The starting design is a nanobody that sits against a helix and a neighbouring strand of its target, a bacterial thioredoxin-like fold domain-containing protein. Every structure and outcome here is a computed prediction, untested in the laboratory.

Target sequence: MEIRVLGPGCPPCDMLMQRTMAVLSELGIRADIRHVTDIAAIADYGVVSTPALIIDGVVKSVGSVPSPDRIAGWLDEATRERGEGED

Starting nanobody: QVQLQESGGGLVQAGGSLRLSCAASGTISRLNLMGWYRQAPGKERELVAGITNNGFTAYADSVKGRFTISRDNAKNTVYLQMNSLKPEDTAVYYCAVKLLDRRGYRPLKQYWGQGTQVTVSS

Backbone model:
Amino acid sequence: MEIRVLGPGCPPCDMLMQRTMAVLSELGIRADIRHVTDIAAIADYGVVSTPALIIDGVVKSVGSVPSPDRIAGWLDEATRERGEGED
Amino acid sequence: QVQLQESGGGLVQAGGSLRLSCAASGTISRLNLMGWYRQAPGKERELVAGITNNGFTAYADSVKGRFTISRDNAKNTVYLQMNSLKPEDTAVYYCAVKLLDRRGYRPLKQYWGQGTQVTVSS
């Protein structure tokens, strides 16, 4: 599972990183999570509002810090989509 | 209370390596996040690397493949191995410990080190 948090080093971007890491840790989900701060790289994702949350290449949120429950829901969905072939 | 002791900064040539250490003392909750942030003059503070109590890691995209975070839970110490250093890595590096609530979603308290200067000359 690939996760990207987009945005400059602003407090909302830091909160999104922190919240996503905490949810991943609680759920026991292995993911490659990175914080992307470079403006040109952010633009390549096709978003112009930050913070942005990208899971497996799919934009889940822009311009806000989603609740832990929403993030957990998206991570569970992504795990089930991948895990259905591994059961 | 948690107290943080940072070490390992300094001056290094481009292409060189440094290893930062941060020892945390005091009561640390089971659910916690330890990590390194950096701030260069005139720039906003940014996350460099973080590691959870159970070993989950995250990196700034700009340092992935060059920096490695690790922790020793017995010593409550976090390490940042910095390889292939570049002048743009020049900043004050801060250790941080964030104590999390029962579900791990919200920081209950967070603690910061005093910072250690890393200077990479070309």

Residues are numbered sequentially along each chain, not by an antibody scheme. The binder's Leu33, Phe56 and Ala58 gather around Met21 on the target helix, while its Tyr59 and Asp61 form backbone hydrogen bonds with His35 on the strand. In the binder's CDR3 loop, Lys98 makes a salt bridge with target Asp14, and Tyr105 rests on target Val23, Glu26 and Pro68. Each variant is built from, and compared with, the best design so far, called the template.

What does the swap Q110E do in CDR3? It gives a better predicted binder, which becomes the template. Neither the glutamine nor the glutamate keeps a steady hold on the target, so direct contact does not explain the gain. Elsewhere, binder Leu47 meets target Met17, and binder Gly104 and Tyr105 reach target Arg19.

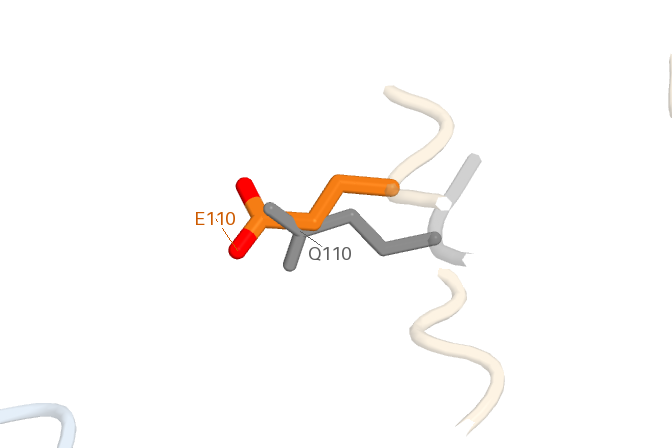
Q110E, with the old side chain gray and the new one orange; target residues, blue in close-ups, are too distant to be drawn here. Throughout, dashed lines are the polar contacts of just the one model drawn; the text goes by what most predictions agree on, which may be fewer bonds.

How does the template respond to L33I in CDR1 with G50L and T57S in CDR2? The variant is a far poorer predicted binder and cannot be placed reliably on the target. In the template, Leu33 lies against target Gln18 and Met21, and Gly50 and Thr57 graze that same methionine. A leucine in place of glycine may crowd this spot, though any of the swaps could be responsible.

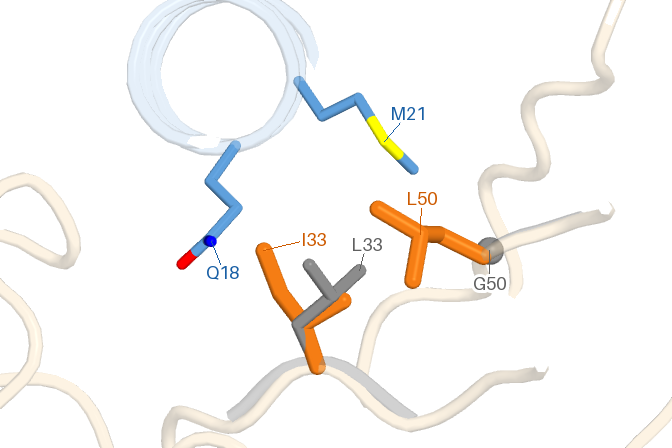
L33I and G50L beside target Gln18 and Met21.

What follows from A58R and Y59K in CDR2 together with R103G in CDR3? Predicted binding is far poorer, with no dependable pose. The template's Ala58 touches target Met21, its Tyr59 pairs with the backbone of target His35, and its Arg103 only skims target Pro68. A long, charged arginine plausibly fits badly where a methyl group meets methionine, but that swap is not tested alone.

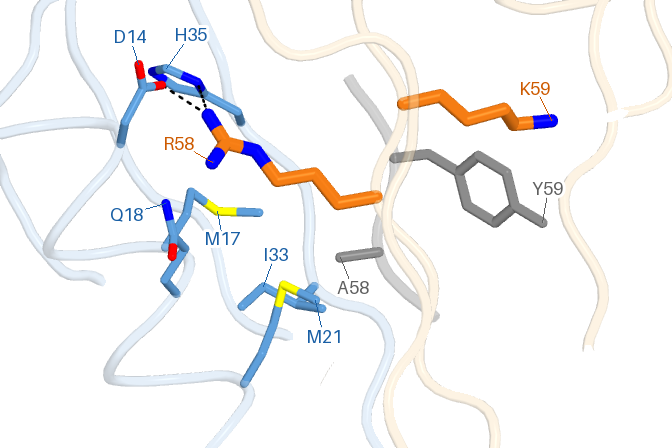
A58R and Y59K with target Asp14, Met17, Gln18, Met21, Ile33 and His35.

What happens with T57I alone, in CDR2? This is a poorer predicted binder, so the template stays. Threonine and isoleucine both just brush target Met21 and Ile33. The cost may be indirect: binder Thr52 loses target Met21 and binder Tyr105 loses target Arg19, although framework Glu44 gains a contact with target Gly9.

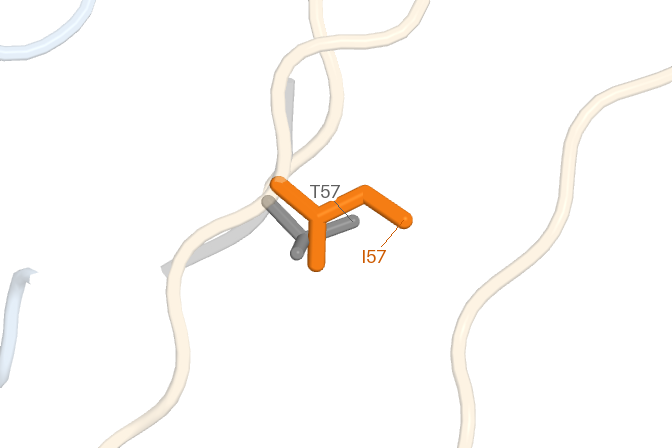
T57I, with no target residue near enough to be drawn.

How do F56R in CDR2 and R102T and G104A in CDR3 fare together? They make a much poorer predicted binder, whose position on the target is uncertain. The template's Phe56 covers target Met21, Leu24, Ser25 and Ile33, a largely hydrophobic patch that probably suits arginine badly. The variant also gives up the salt bridge from Arg102 to target Glu26 and alters Gly104, whose backbone bonds to target Arg19, so the blame may be shared.

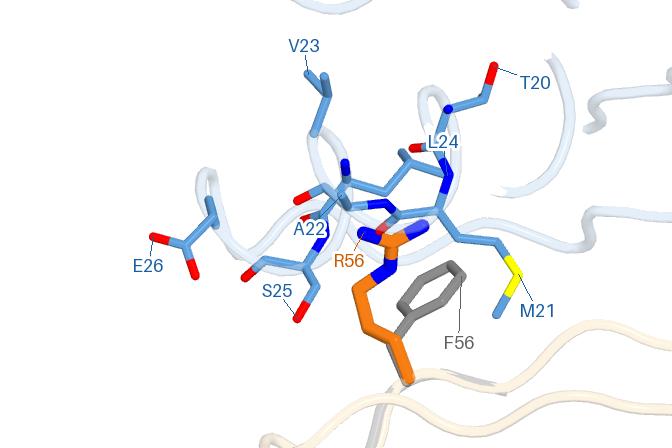
F56R, laid onto the template's pose, with target residues including Met21, Leu24 and Ser25.

What comes of combining F56I and T57I in CDR2 with Y105E in CDR3? The result is a far better predicted binder, and all three swaps are carried forward. Ile56 keeps the packing against target Met21, Leu24 and Ser25 but lets go of Ile33. Glu105 trades the tyrosine's broad contact for a backbone hydrogen bond to target Arg19. Binder Leu31 and Ala58 also gain target Ala22 and Met17, respectively. Since T57I alone is unfavourable, the benefit probably comes from the other swaps or from the combination.

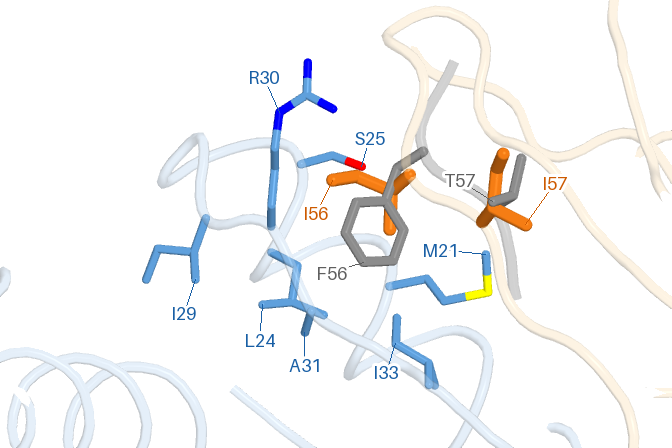
F56I and T57I with target residues including Met21, Leu24, Ser25, Ala31 and Ile33.

Where do N54D in CDR2 and E110F in CDR3 lead? They lead to a poorer predicted binder. Asp54 still touches and hydrogen-bonds to target Ser25, but loses the asparagine's bond to that residue's backbone, perhaps because aspartate has no amide hydrogen to donate. Phe110 finds no lasting partner, where the glutamate grazes target Gln18. Binder Tyr37 and Lys98 regain target Asp14, while binder Leu31 slips off target Ala22.

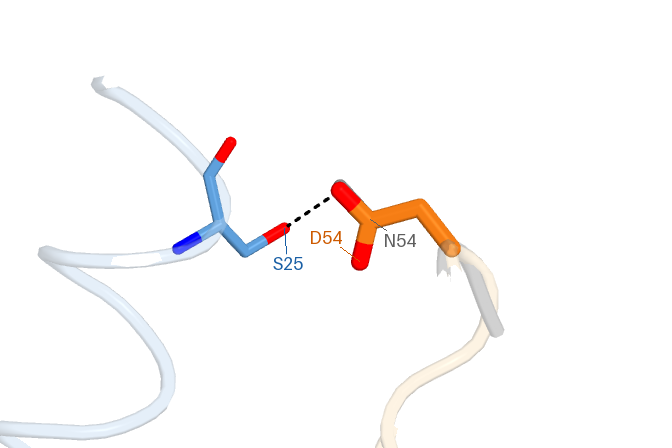
N54D next to target Ser25.

What is the effect of N54K in CDR2 with L100F and G104V in CDR3? This variant is a better predicted binder and takes over as template. Phe100 packs against target Gln18 and Ala22, which the leucine hardly reaches. Val104 exchanges the glycine's backbone bond to target Arg19 for contact with Ala22 and Pro68. Lys54 stays on target Ser25 without the asparagine's hydrogen bonds, and binder Arg30 gains a salt bridge to target Glu26. Fuller nonpolar coverage of the helix is a likely reason, though no swap is isolated.

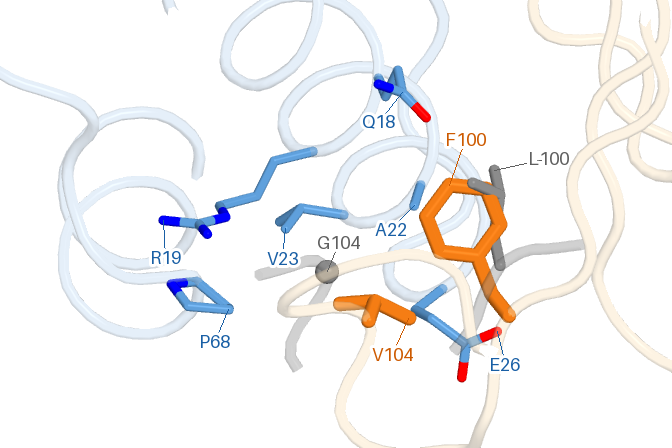
G104V and L100F with target Gln18, Arg19, Ala22, Val23, Glu26 and Pro68.

How does a variant with I56M in CDR2 and K98H and E105Y in CDR3 compare? It is a far poorer predicted binder. Met56 holds target Met21 and Leu24 but not Ser25. His98 remains against target Gln18, without the lysine's hydrogen bond there or its salt bridge to Asp14. Tyr105 spreads over target Ala22, Val23, Glu26 and Pro68 while binder Val104 loses Ala22 and Pro68, which suggests that the two neighbours compete for one surface.

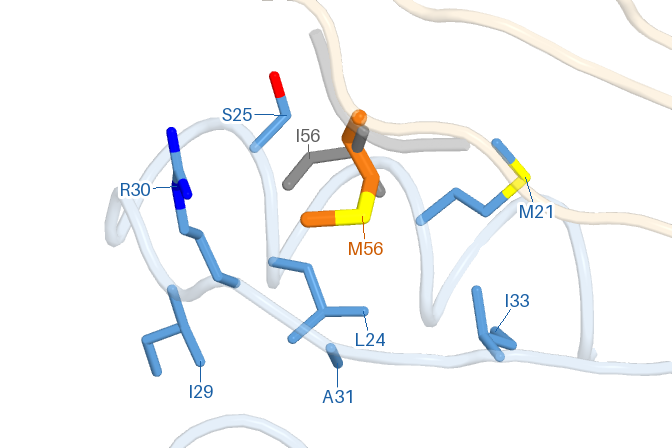
I56M with target residues including Met21, Leu24, Ser25 and Ile33.

What if CDR2 takes K54N, I56T and I57T? A poorer predicted binder results. Asn54 recovers its hydrogen bonds to target Ser25, and position 57 remains at the fringe of the interface. Thr56, however, keeps only target Leu24, losing Met21 and Ser25. The smaller, more polar side chain may cost more in packing than the restored bonds repay.

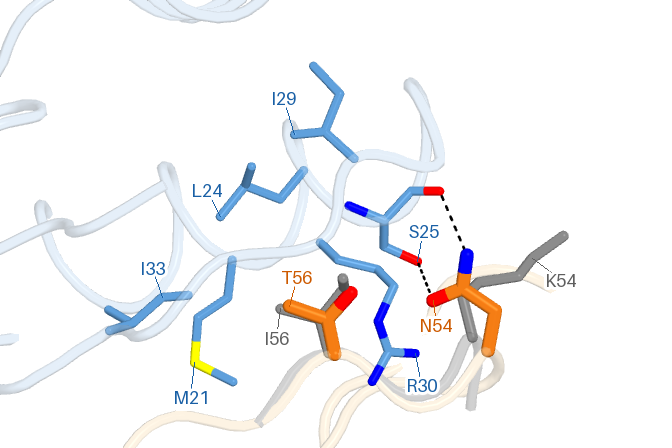
I56T and K54N with target residues including Met21, Leu24 and Ser25.

What do A58F in CDR2 and F100D in CDR3 bring? The pair yields a much poorer predicted binder with no trustworthy pose. The template's Ala58 fits against target Met21 and Ile33, where a phenyl ring may lack room. Aspartate at 100 replaces the ring lying on target Gln18 and Ala22 with a short, charged group. Either change could account for the loss.

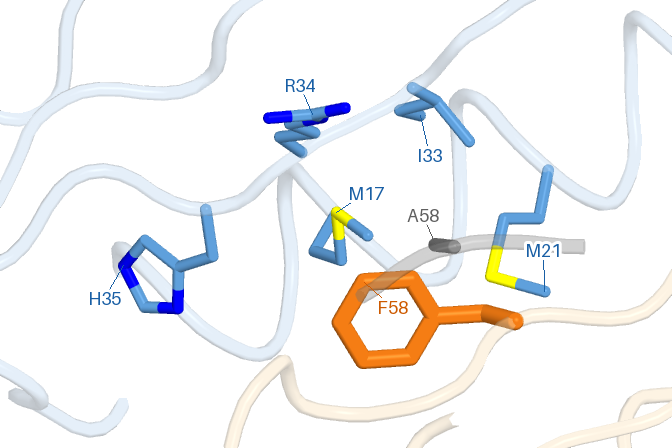
A58F with target Met17, Met21, Ile33, Arg34 and His35.

How does the single CDR2 swap Y59W turn out? The variant is a poorer predicted binder. Tryptophan keeps the tyrosine's hydrogen bonds to target Ile33 and His35, which run between backbones and need no larger ring. Farther off, binder Arg30 loses its salt bridge to target Glu26 and binder Leu33 leaves target Gln18, so the extra bulk may shift how the nanobody sits.

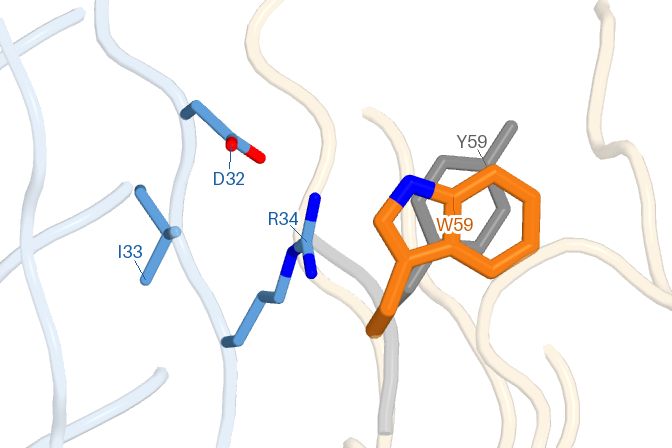
Y59W beside target Asp32, Ile33 and Arg34.

What about I56R with Y59L, both in CDR2? Together they give a far poorer predicted binder, for which no reliable complex emerges. Leucine could in principle keep the backbone bonds that Tyr59 makes to the target strand, whereas arginine puts a charge where Ile56 covers target Met21 and Leu24. Both variants carrying Arg56 fare badly, which casts suspicion on it, although each has other swaps.

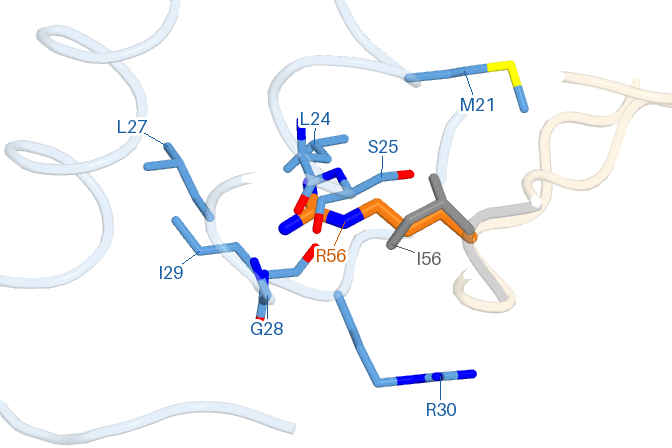
I56R, laid onto the template's pose, with target residues including Met21, Leu24 and Ser25.

What happens when CDR3 receives K98Q and L108D? The design becomes a better predicted binder, and both swaps join the template. Gln98 still lies against target Gln18 but gives up the lysine's hydrogen bond to it and the salt bridge to Asp14. Position 108 has no steady contact before or after. Binder Tyr37 moves its hydrogen bond from target Asp14 to Gln18, binder Ala58 regains target Met17, and the charge of binder Lys64 no longer sits close to that of target Arg34. These indirect changes may outweigh the lost bonds.

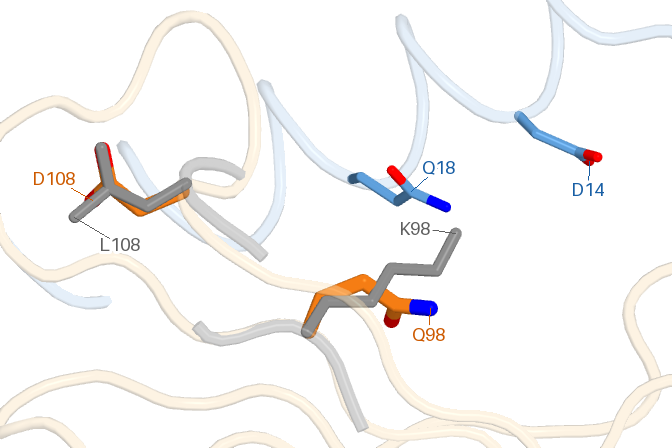
K98Q and L108D with target Asp14 and Gln18.

How do G50N in CDR2 and F100L and E105L in CDR3 affect the design? They leave it a poorer predicted binder. Asn50 makes fuller contact with target Met21, but Leu100 loses target Gln18, and Leu105 keeps target Pro68 without the backbone bond to Arg19. Binder Leu31 and Val104 also come off target Ala22, pointing to looser coverage of the helix.

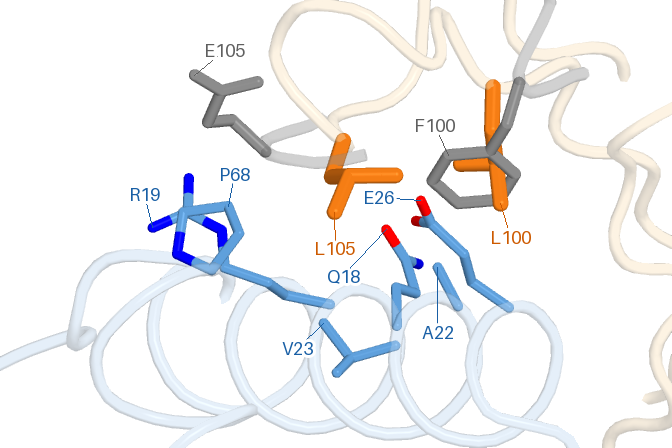
E105L and F100L with target Gln18, Arg19, Ala22, Val23, Glu26 and Pro68.

What does L31F do in CDR1? It produces a poorer predicted binder, and the leucine is retained. Phe31 touches target Ala22 and Ser25 as leucine does, but misses Glu26, which binder Val104 also loses. The like charges of binder Lys64 and target Arg34 draw close again. A rigid ring may follow this stretch of helix less well than a branched chain.

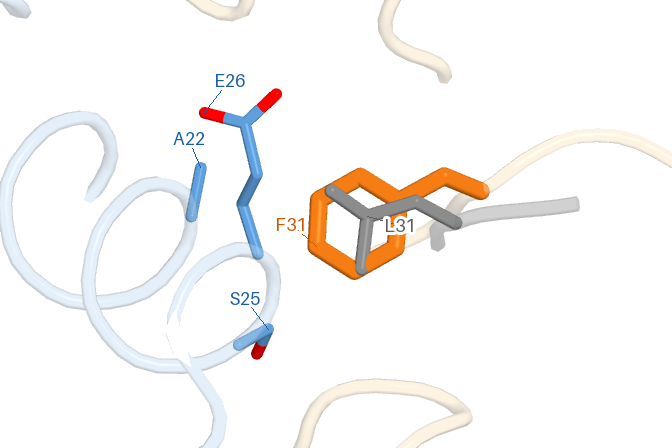
L31F beside target Ala22, Ser25 and Glu26.

The best design overall is the template that carries N54K, F56I, T57I, K98Q, L100F, G104V, Y105E, L108D and Q110E. It is a far better predicted binder than the starting nanobody, and its interface is modelled with confidence.

Final nanobody: QVQLQESGGGLVQAGGSLRLSCAASGTISRLNLMGWYRQAPGKERELVAGITNKGIIAYADSVKGRFTISRDNAKNTVYLQMNSLKPEDTAVYYCAVQLFDRRVERPDKEYWGQGTQVTVSS

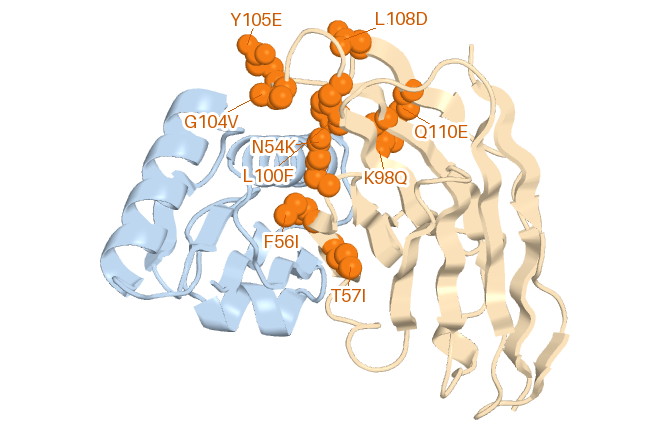
The whole final complex, with the target pale blue, the binder pale orange and the side chains that differ from the start as orange spheres.

The predictions favor a binder that covers the target helix with well-fitted nonpolar side chains while pairing its backbone with the adjacent strand. Around target Met17, Met21 and Leu24, that means leucines at binder positions 33 and 47, a branched hydrophobic residue such as isoleucine at 56 and a small one at 58. Binder Leu31, Phe100 and Val104 close around target Ala22, with glutamate at 105 apparently leaving the valine room. Binder Tyr59 and Asp61 hold the strand, and salt bridges link binder Arg30, Asp61 and Lys64 to target Glu26, Arg34 and Asp32, respectively. A salt bridge from position 98 and hydrogen bonds from position 54 appear dispensable.

Single swaps argue against phenylalanine at binder position 31 and tryptophan at 59. With less certainty, because the swaps come in groups, the predictions also disfavor arginine or threonine at 56, bulk at 50 or 58, aspartate at 100, and tyrosine at 105 beside Val104.